# Nanobody substitutions against a *Mucilaginibacter* DUF4844 domain-containing protein

Target sequence: MKKLFIIILLFAAGISNKTFAQGDNAQARQQLHSFKIKAKLNPETGEVNYRGLSKPELQPKLNSLLNVVADDFIKISGDGVSSDKFEDYVRIGLTRFGPYYADLDLEDKKRICAYFTELMEDVNLESPDAILTNWINGYDPAVK

Starting nanobody: EVQLVESGGGLVQAGGSLRLSCVASGITFSGRVNAWYRQPPGNERDWVATIVSDLTDEADSVKGRFTVSRDNAKNTLYLQMNSLEPEDTATYYCWDFNEKIWGQGTLVTVSS

In silico complex, binder last:
Amino acid sequence: MKKLFIIILLFAAGISNKTFAQGDNAQARQQLHSFKIKAKLNPETGEVNYRGLSKPELQPKLNSLLNVVADDFIKISGDGVSSDKFEDYVRIGLTRFGPYYADLDLEDKKRICAYFTELMEDVNLESPDAILTNWINGYDPAVK
Amino acid sequence: EVQLVESGGGLVQAGGSLRLSCVASGITFSGRVNAWYRQPPGNERDWVATIVSDLTDEADSVKGRFTVSRDNAKNTLYLQMNSLEPEDTATYYCWDFNEKIWGQGTLVTVSS
Repeated sequence: MKKLFIIILLFAAGISNKTFAQGDNAQARQQLHSFKIKAKLNPETGEVNYRGLSKPELQPKLNSLLNVVADDFIKISGDGVSSDKFEDYVRIGLTRFGPYYADLDLEDKKRICAYFTELMEDVNLESPDAILTNWINGYDPAVK
Repeated sequence: EVQLVESGGGLVQAGGSLRLSCVASGITFSGRVNAWYRQPPGNERDWVATIVSDLTDEADSVKGRFTVSRDNAKNTLYLQMNSLEPEDTATYYCWDFNEKIWGQGTLVTVSS
């Protein structure tokens, strides 16, 4: 529901030419702050239907790592920043999960990727699907 | 064959400095995601620092003391470690996110 409304609003308000709007920065910052407030990586029902982390005790740490990415996005938003720079911060953000990678099952990794997609949407950018897919399929030497 | 080789570790007194190097062969670091991790004795690996293109970030526990950098002409990743503390004692590993490989590690021991 929210994702469909966001897509419709973007199309309805969309401008085919590049524009720099002060309001877009303020909305993005508010969405990023809202992202930080919500509890993440807990069990969810409905469309998401997430069972929670394979190691539930990691939730506070991994939630905080997602919030650091939001803070990075807040810091760089507002300077006409390219999507490439936000994607670089996604790459940095994913490296922070390295110590926990062996403790994440596929459902956990997919849920984390959905949060990164949400962060990109909060700054009005497309999901970095290639980066996220590469991370899900990544090598973790602690496991092998 | 792609290899990462860490060097520059050793025994150092608290307050001292070390510069770690990671030399890559079989790949080019330029424009890639590289990171340093460390594994303290008897503990899990911790993230230390990441470099992507010209962007860097360091863990809060080492921010202001450690700096990650890369010399693309030498195909080498660096970790400059200043104001070393006994808690920095660990084996340090470099990581290439794009090739998803580790080096063998280099031991840093910080004595009080």

The site comprises target helical residues from Asp88 to Tyr101, helical Asn134 and Trp135, and loop residues from Gly138 to Lys144. Initially, the binder's CDR2 lies against target Asp88, Ile92 and Thr95, framework Tyr37 and Trp47 cover target Pro99, and CDR3 reaches the loop.

All structures are models, and every statement about binding is a prediction drawn from them. Numbering is sequential along each chain, without antibody conventions. Each mutant is built on and compared with the template, the best design so far.

## Mutant 1

Changing serine 53 to asparagine, leucine 55 to lysine and phenylalanine 97 to leucine is predicted to impair binding severely. No reliable pose emerges. Binder Leu55 had packed against target Lys85, Asp88, Tyr89 and Ile92, a partly hydrophobic patch that may disfavor lysine, although no substitution is isolated.

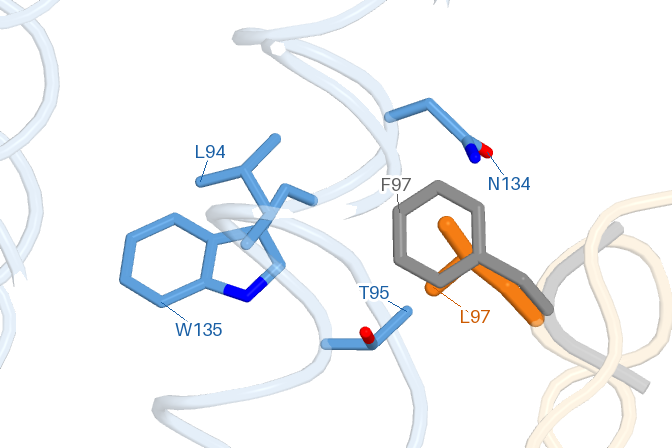
Phenylalanine 97 to leucine, with the old side chain gray, the new one orange, and target Leu94, Thr95, Asn134 and Trp135 blue. Here and below, any dashes link polar atoms that lie close in one sampled model; the discussion ignores those that don't recur across predictions.

## Mutant 2

With serine 53 to lysine, aspartate 57 to alanine and phenylalanine 97 to leucine, predicted affinity is higher. Binder Lys53 forms a salt bridge with target Asp88, which serine only grazed. Alanine 57 gives up a salt bridge to target Arg96 but removes a likely repulsion from target Asp72. The pose shifts, and binder residue 97 trades target Leu94 and Trp135 for Tyr139. Better charge matching may explain the gain, though credit cannot be divided. This mutant becomes the template.

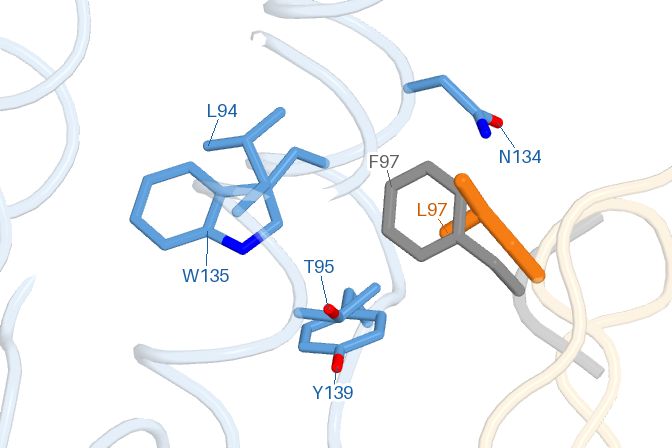
Phenylalanine 97 to leucine, with target Leu94, Thr95, Asn134, Trp135 and Tyr139.

## Mutant 3

Substituting valine 52 to lysine makes predicted binding much weaker. The CDR2 valine packed against target Asp88 and Ile92, whereas the mutant cannot be placed confidently. A long, charged side chain probably fits this close contact poorly, despite the neighboring aspartate.

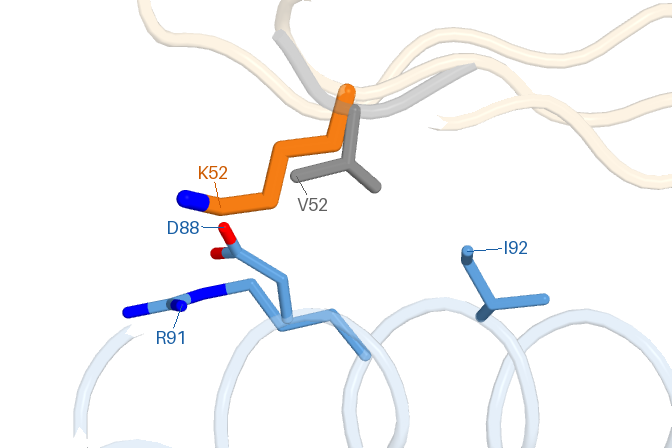
Valine 52 to lysine, overlaid on the template pose, with target Asp88, Arg91 and Ile92.

## Mutant 4

The mutant combining leucine 55 to tyrosine, leucine 97 to phenylalanine and lysine 100 to isoleucine is a far poorer predicted binder. In a shifted pose, binder Tyr55 touches target Lys85 and Asp88 but loses leucine's packing on Tyr89 and Ile92. Isoleucine 100 cannot retain the hydrogen bond to target Asn134, and binder Arg45 and Trp102 leave target Pro141. These losses may outweigh the packing of binder Phe97 on target Leu94, Thr95 and Trp135.

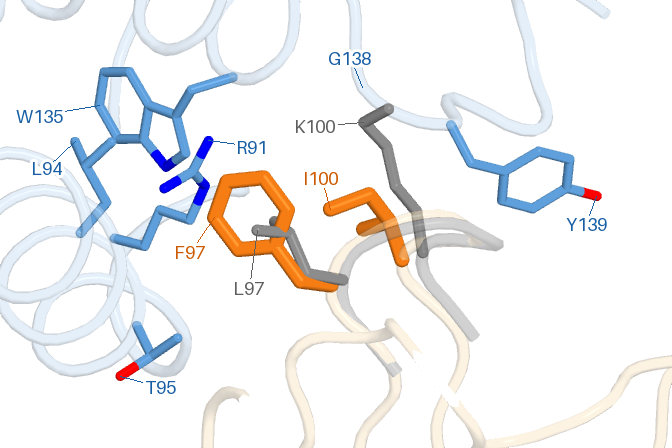
Lysine 100 to isoleucine and leucine 97 to phenylalanine, with the template overlaid on the new pose, near target Leu94, Trp135 and Tyr139.

## Mutant 5

Together, valine 52 to phenylalanine, lysine 53 to tyrosine and leucine 55 to tryptophan are predicted to weaken binding greatly. The pose is uncertain. These CDR2 aromatics remove the charge that paired with target Asp88 and may crowd the helix around Ile92.

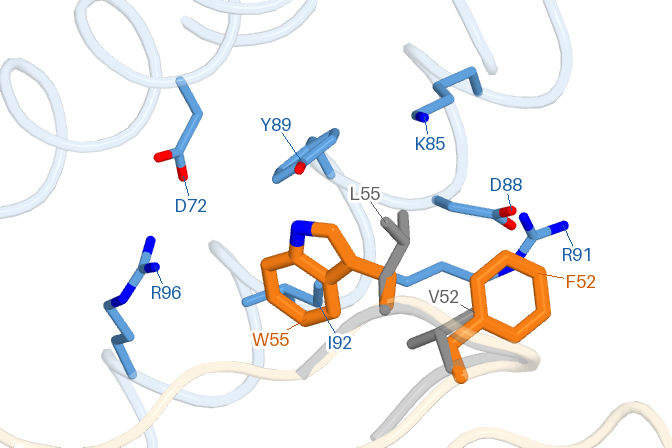
Valine 52 to phenylalanine and leucine 55 to tryptophan, overlaid on the template pose, near target Asp88, Tyr89 and Ile92.

## Mutant 6

Changing lysine 100 to arginine leaves predicted affinity essentially unchanged. This CDR3 residue still packs on target Gly138 but no longer hydrogen-bonds to Asn134, suggesting that the bond contributes little. The template is retained.

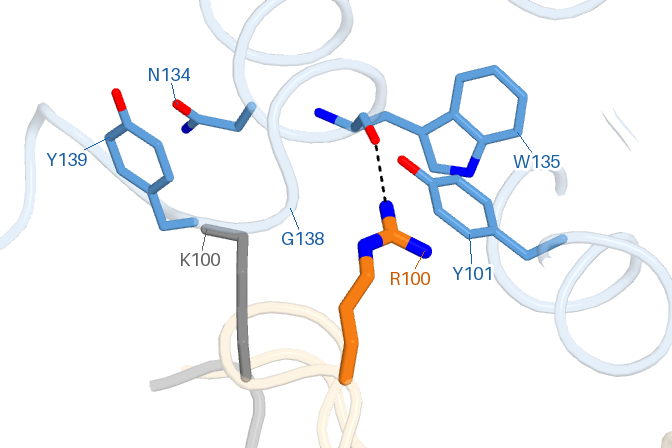
Lysine 100 to arginine, near target Asn134, Gly138 and Tyr139.

## Mutant 7

With valine 33 to lysine, leucine 55 to tyrosine and leucine 97 to phenylalanine, predicted affinity is far lower. No dependable pose is found. CDR1 Val33 packed on target Arg91, which could repel lysine, but the other two substitutions also occur in mutant 4 and may share responsibility.

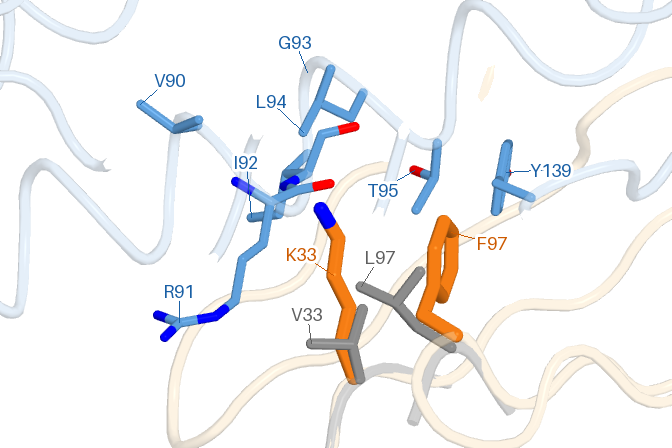
Valine 33 to lysine and leucine 97 to phenylalanine, overlaid on the template pose, near target Arg91, Leu94 and Thr95.

## Mutant 8

Combining threonine 50 to alanine, leucine 55 to valine and lysine 100 to glycine yields a comparable predicted binder. The smaller residues at 50 and 55 preserve packing on the target helix, while glycine loses the contacts with target Asn134 and Gly138. The pose shifts, and binder Trp47 hydrogen-bonds to target Thr95, possibly compensating for the bond lost with threonine. The template stays.

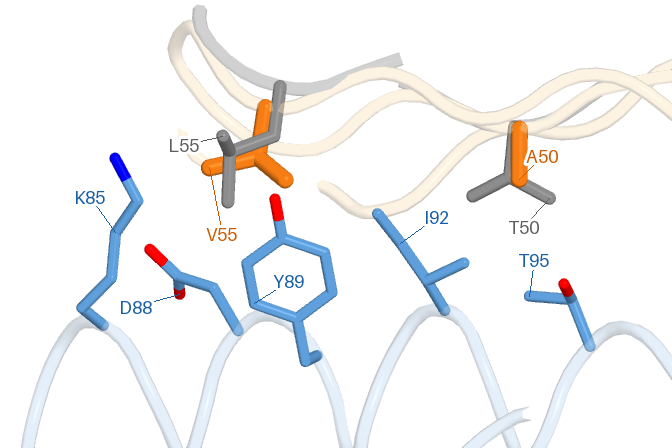
Leucine 55 to valine and threonine 50 to alanine, near target Tyr89, Ile92 and Thr95.

## Mutant 9

The combination of threonine 50 to tyrosine, alanine 57 to tryptophan and lysine 100 to glutamine is predicted to impair binding sharply. The model gives no trustworthy pose. Binder Thr50 sat against target Ile92 and Thr95, and Ala57 skimmed Ile92 and Arg96, so large rings may lack room.

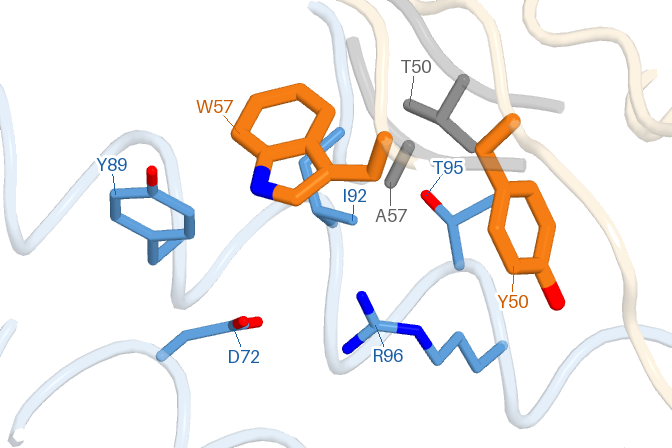
Threonine 50 to tyrosine and alanine 57 to tryptophan, near target Ile92, Thr95 and Arg96.

## Mutant 10

Predicted binding is about the same after changing lysine 100 to asparagine. The hydrogen bond to target Asn134 gives way to one with the Gly138 backbone, alongside packing on Tyr139. The binder's positive charge here appears dispensable, and the template is kept.

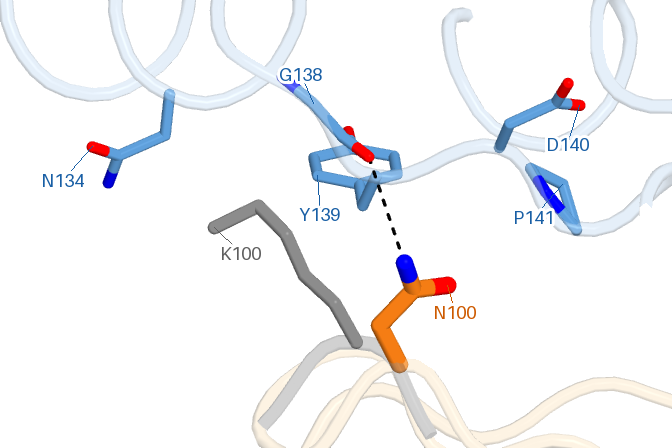
Lysine 100 to asparagine, near target Asn134, Gly138 and Tyr139.

## Mutant 11

Substituting threonine 28 to isoleucine has little effect on predicted affinity. Neither side chain makes steady target contact from this CDR1 position, so the added hydrophobic surface presumably goes unused. The substitution is not adopted.

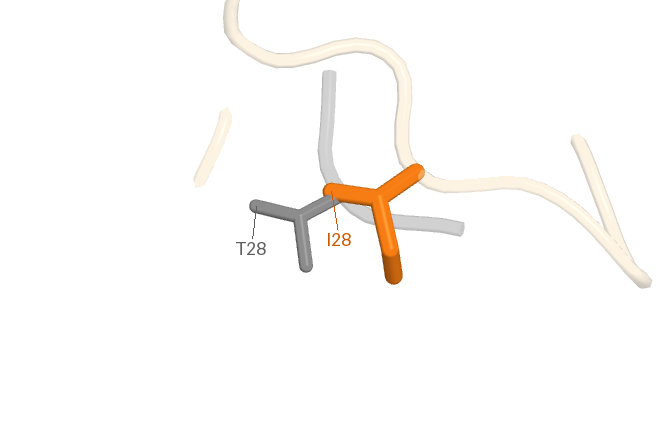
Threonine 28 to isoleucine, with no target residue close enough to draw.

## Mutant 12

Changing glutamate 99 to serine is predicted to strengthen binding. The CDR3 glutamate had no stable contact, whereas serine packs on target Tyr139. The pose shifts, bringing binder Ala35 onto target Thr95 and Ala57 onto Ile92. Some contacts are lost, including binder Arg45's hydrogen bond to target Pro141, and binder Lys53 nears the like-charged target Arg91. A small, neutral residue may let CDR3 settle more comfortably against the loop. This mutant becomes the template.

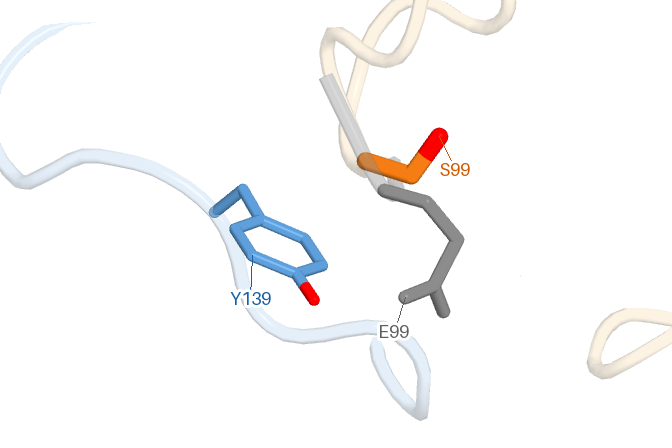
Glutamate 99 to serine, with the previous template overlaid on the new pose, beside target Tyr139.

## Mutant 13

With glycine 31 to aspartate, predicted binding is effectively unaltered. The CDR1 glycine only brushed target Lys144, and aspartate forms no lasting contact despite its complementary charge. The template remains.

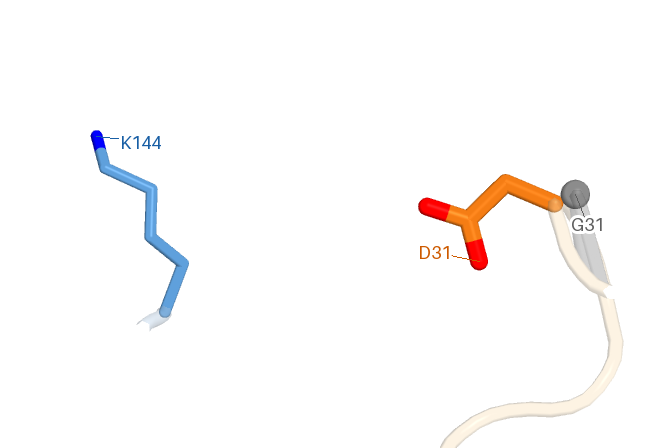
Glycine 31 to aspartate, near target Lys144.

## Mutant 14

Introducing glycine 31 to asparagine, valine 52 to proline and leucine 97 to tryptophan produces a much poorer predicted binder. Its placement is unresolved. Binder Leu97 packs on target Arg91, Leu94 and Thr95 in the current template, where tryptophan may be too large. Proline could also distort CDR2 beside target Ile92.

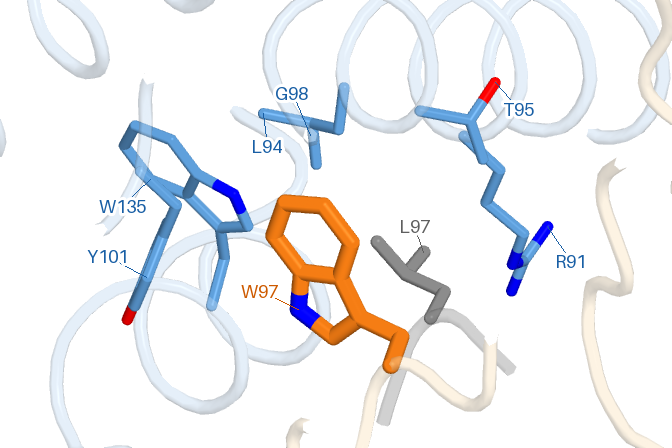
Leucine 97 to tryptophan, overlaid on the template pose, near target Arg91, Leu94 and Thr95.

## Mutant 15

Predicted affinity is much lower with isoleucine 27 to arginine, arginine 32 to tyrosine and threonine 50 to lysine. No convincing pose results. Binder Ile27 had no steady contact, but Arg32 hydrogen-bonded to the target Pro141 backbone, and lysine 50 might bury a charge against target Ile92 and Thr95. Their separate effects are unknown.

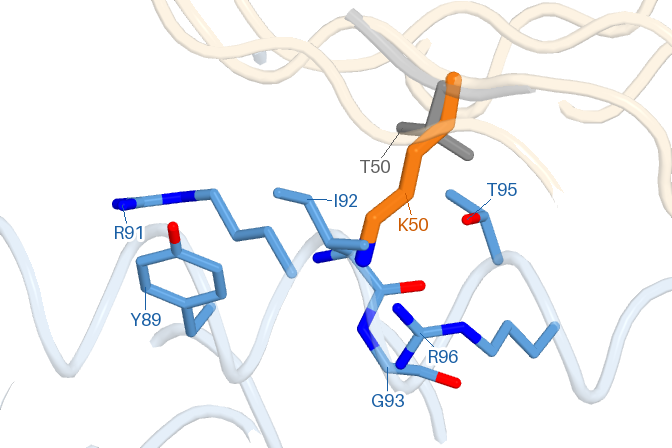
Threonine 50 to lysine, overlaid on the template pose, near target Ile92, Thr95 and Arg96.

## Mutant 16

Changing asparagine 98 to arginine gives similar predicted binding. The CDR3 asparagine packed on target Val143 and hydrogen-bonded to its backbone. Arginine instead forms a salt bridge with target Asp140, as does binder Arg32. The exchange appears roughly even, and the template is retained.

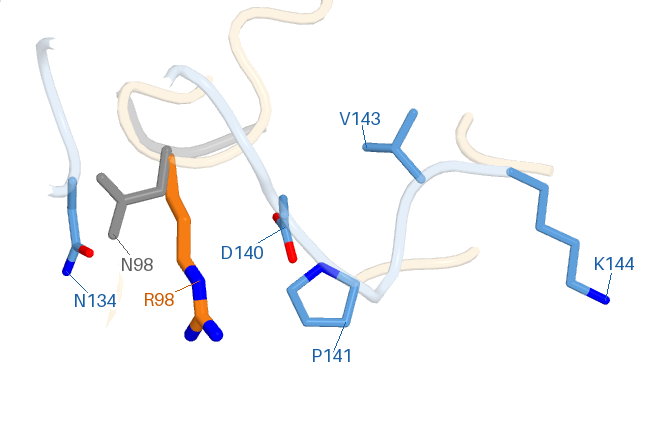
Asparagine 98 to arginine, near target Asp140, Pro141 and Val143.

## Final design and target preferences

The best design is mutant 12, carrying serine 53 to lysine, aspartate 57 to alanine, phenylalanine 97 to leucine and glutamate 99 to serine. Its modeled interface is confident, and its predicted binding is much stronger than that of the starting nanobody.

Final sequence: EVQLVESGGGLVQAGGSLRLSCVASGITFSGRVNAWYRQPPGNERDWVATIVKDLTAEADSVKGRFTVSRDNAKNTLYLQMNSLEPEDTATYYCWDLNSKIWGQGTLVTVSS

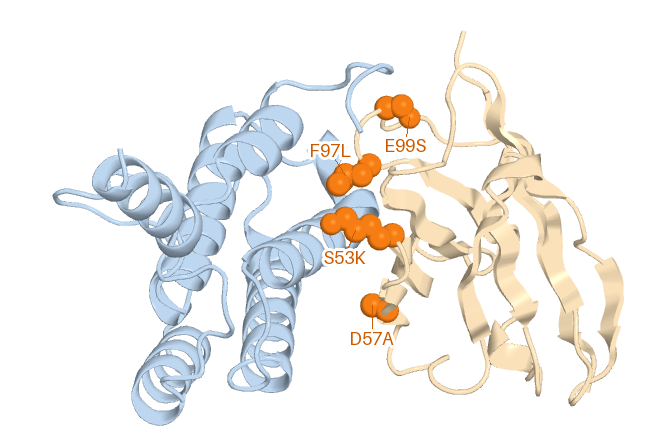
The final complex, with the target pale blue, the binder pale orange and substituted side chains as orange spheres.

The predictions favor compact, uncharged side chains at binder positions 50, 52, 55 and 57, around target Ile92, with lysine 53 pairing with target Asp88. Binder Val33, Leu97 and the unvaried Tyr37, Trp47 and Trp95 complete the cover of the helical stretch from target Arg91 to Pro99. At the target loop, serine is preferred over glutamate at binder position 99, and binder Arg32 and Asn98 supply backbone hydrogen bonds. Binder position 100 tolerates several polar side chains, while the single substitutions at 28, 31 and 98 bring no predicted gain.

The clearest residue to avoid is lysine at binder position 52. Aromatics at 50, 52, 55 or 57 and lysine at 33, 50 or 55 also appear unfavorable, although that evidence comes only from combined substitutions.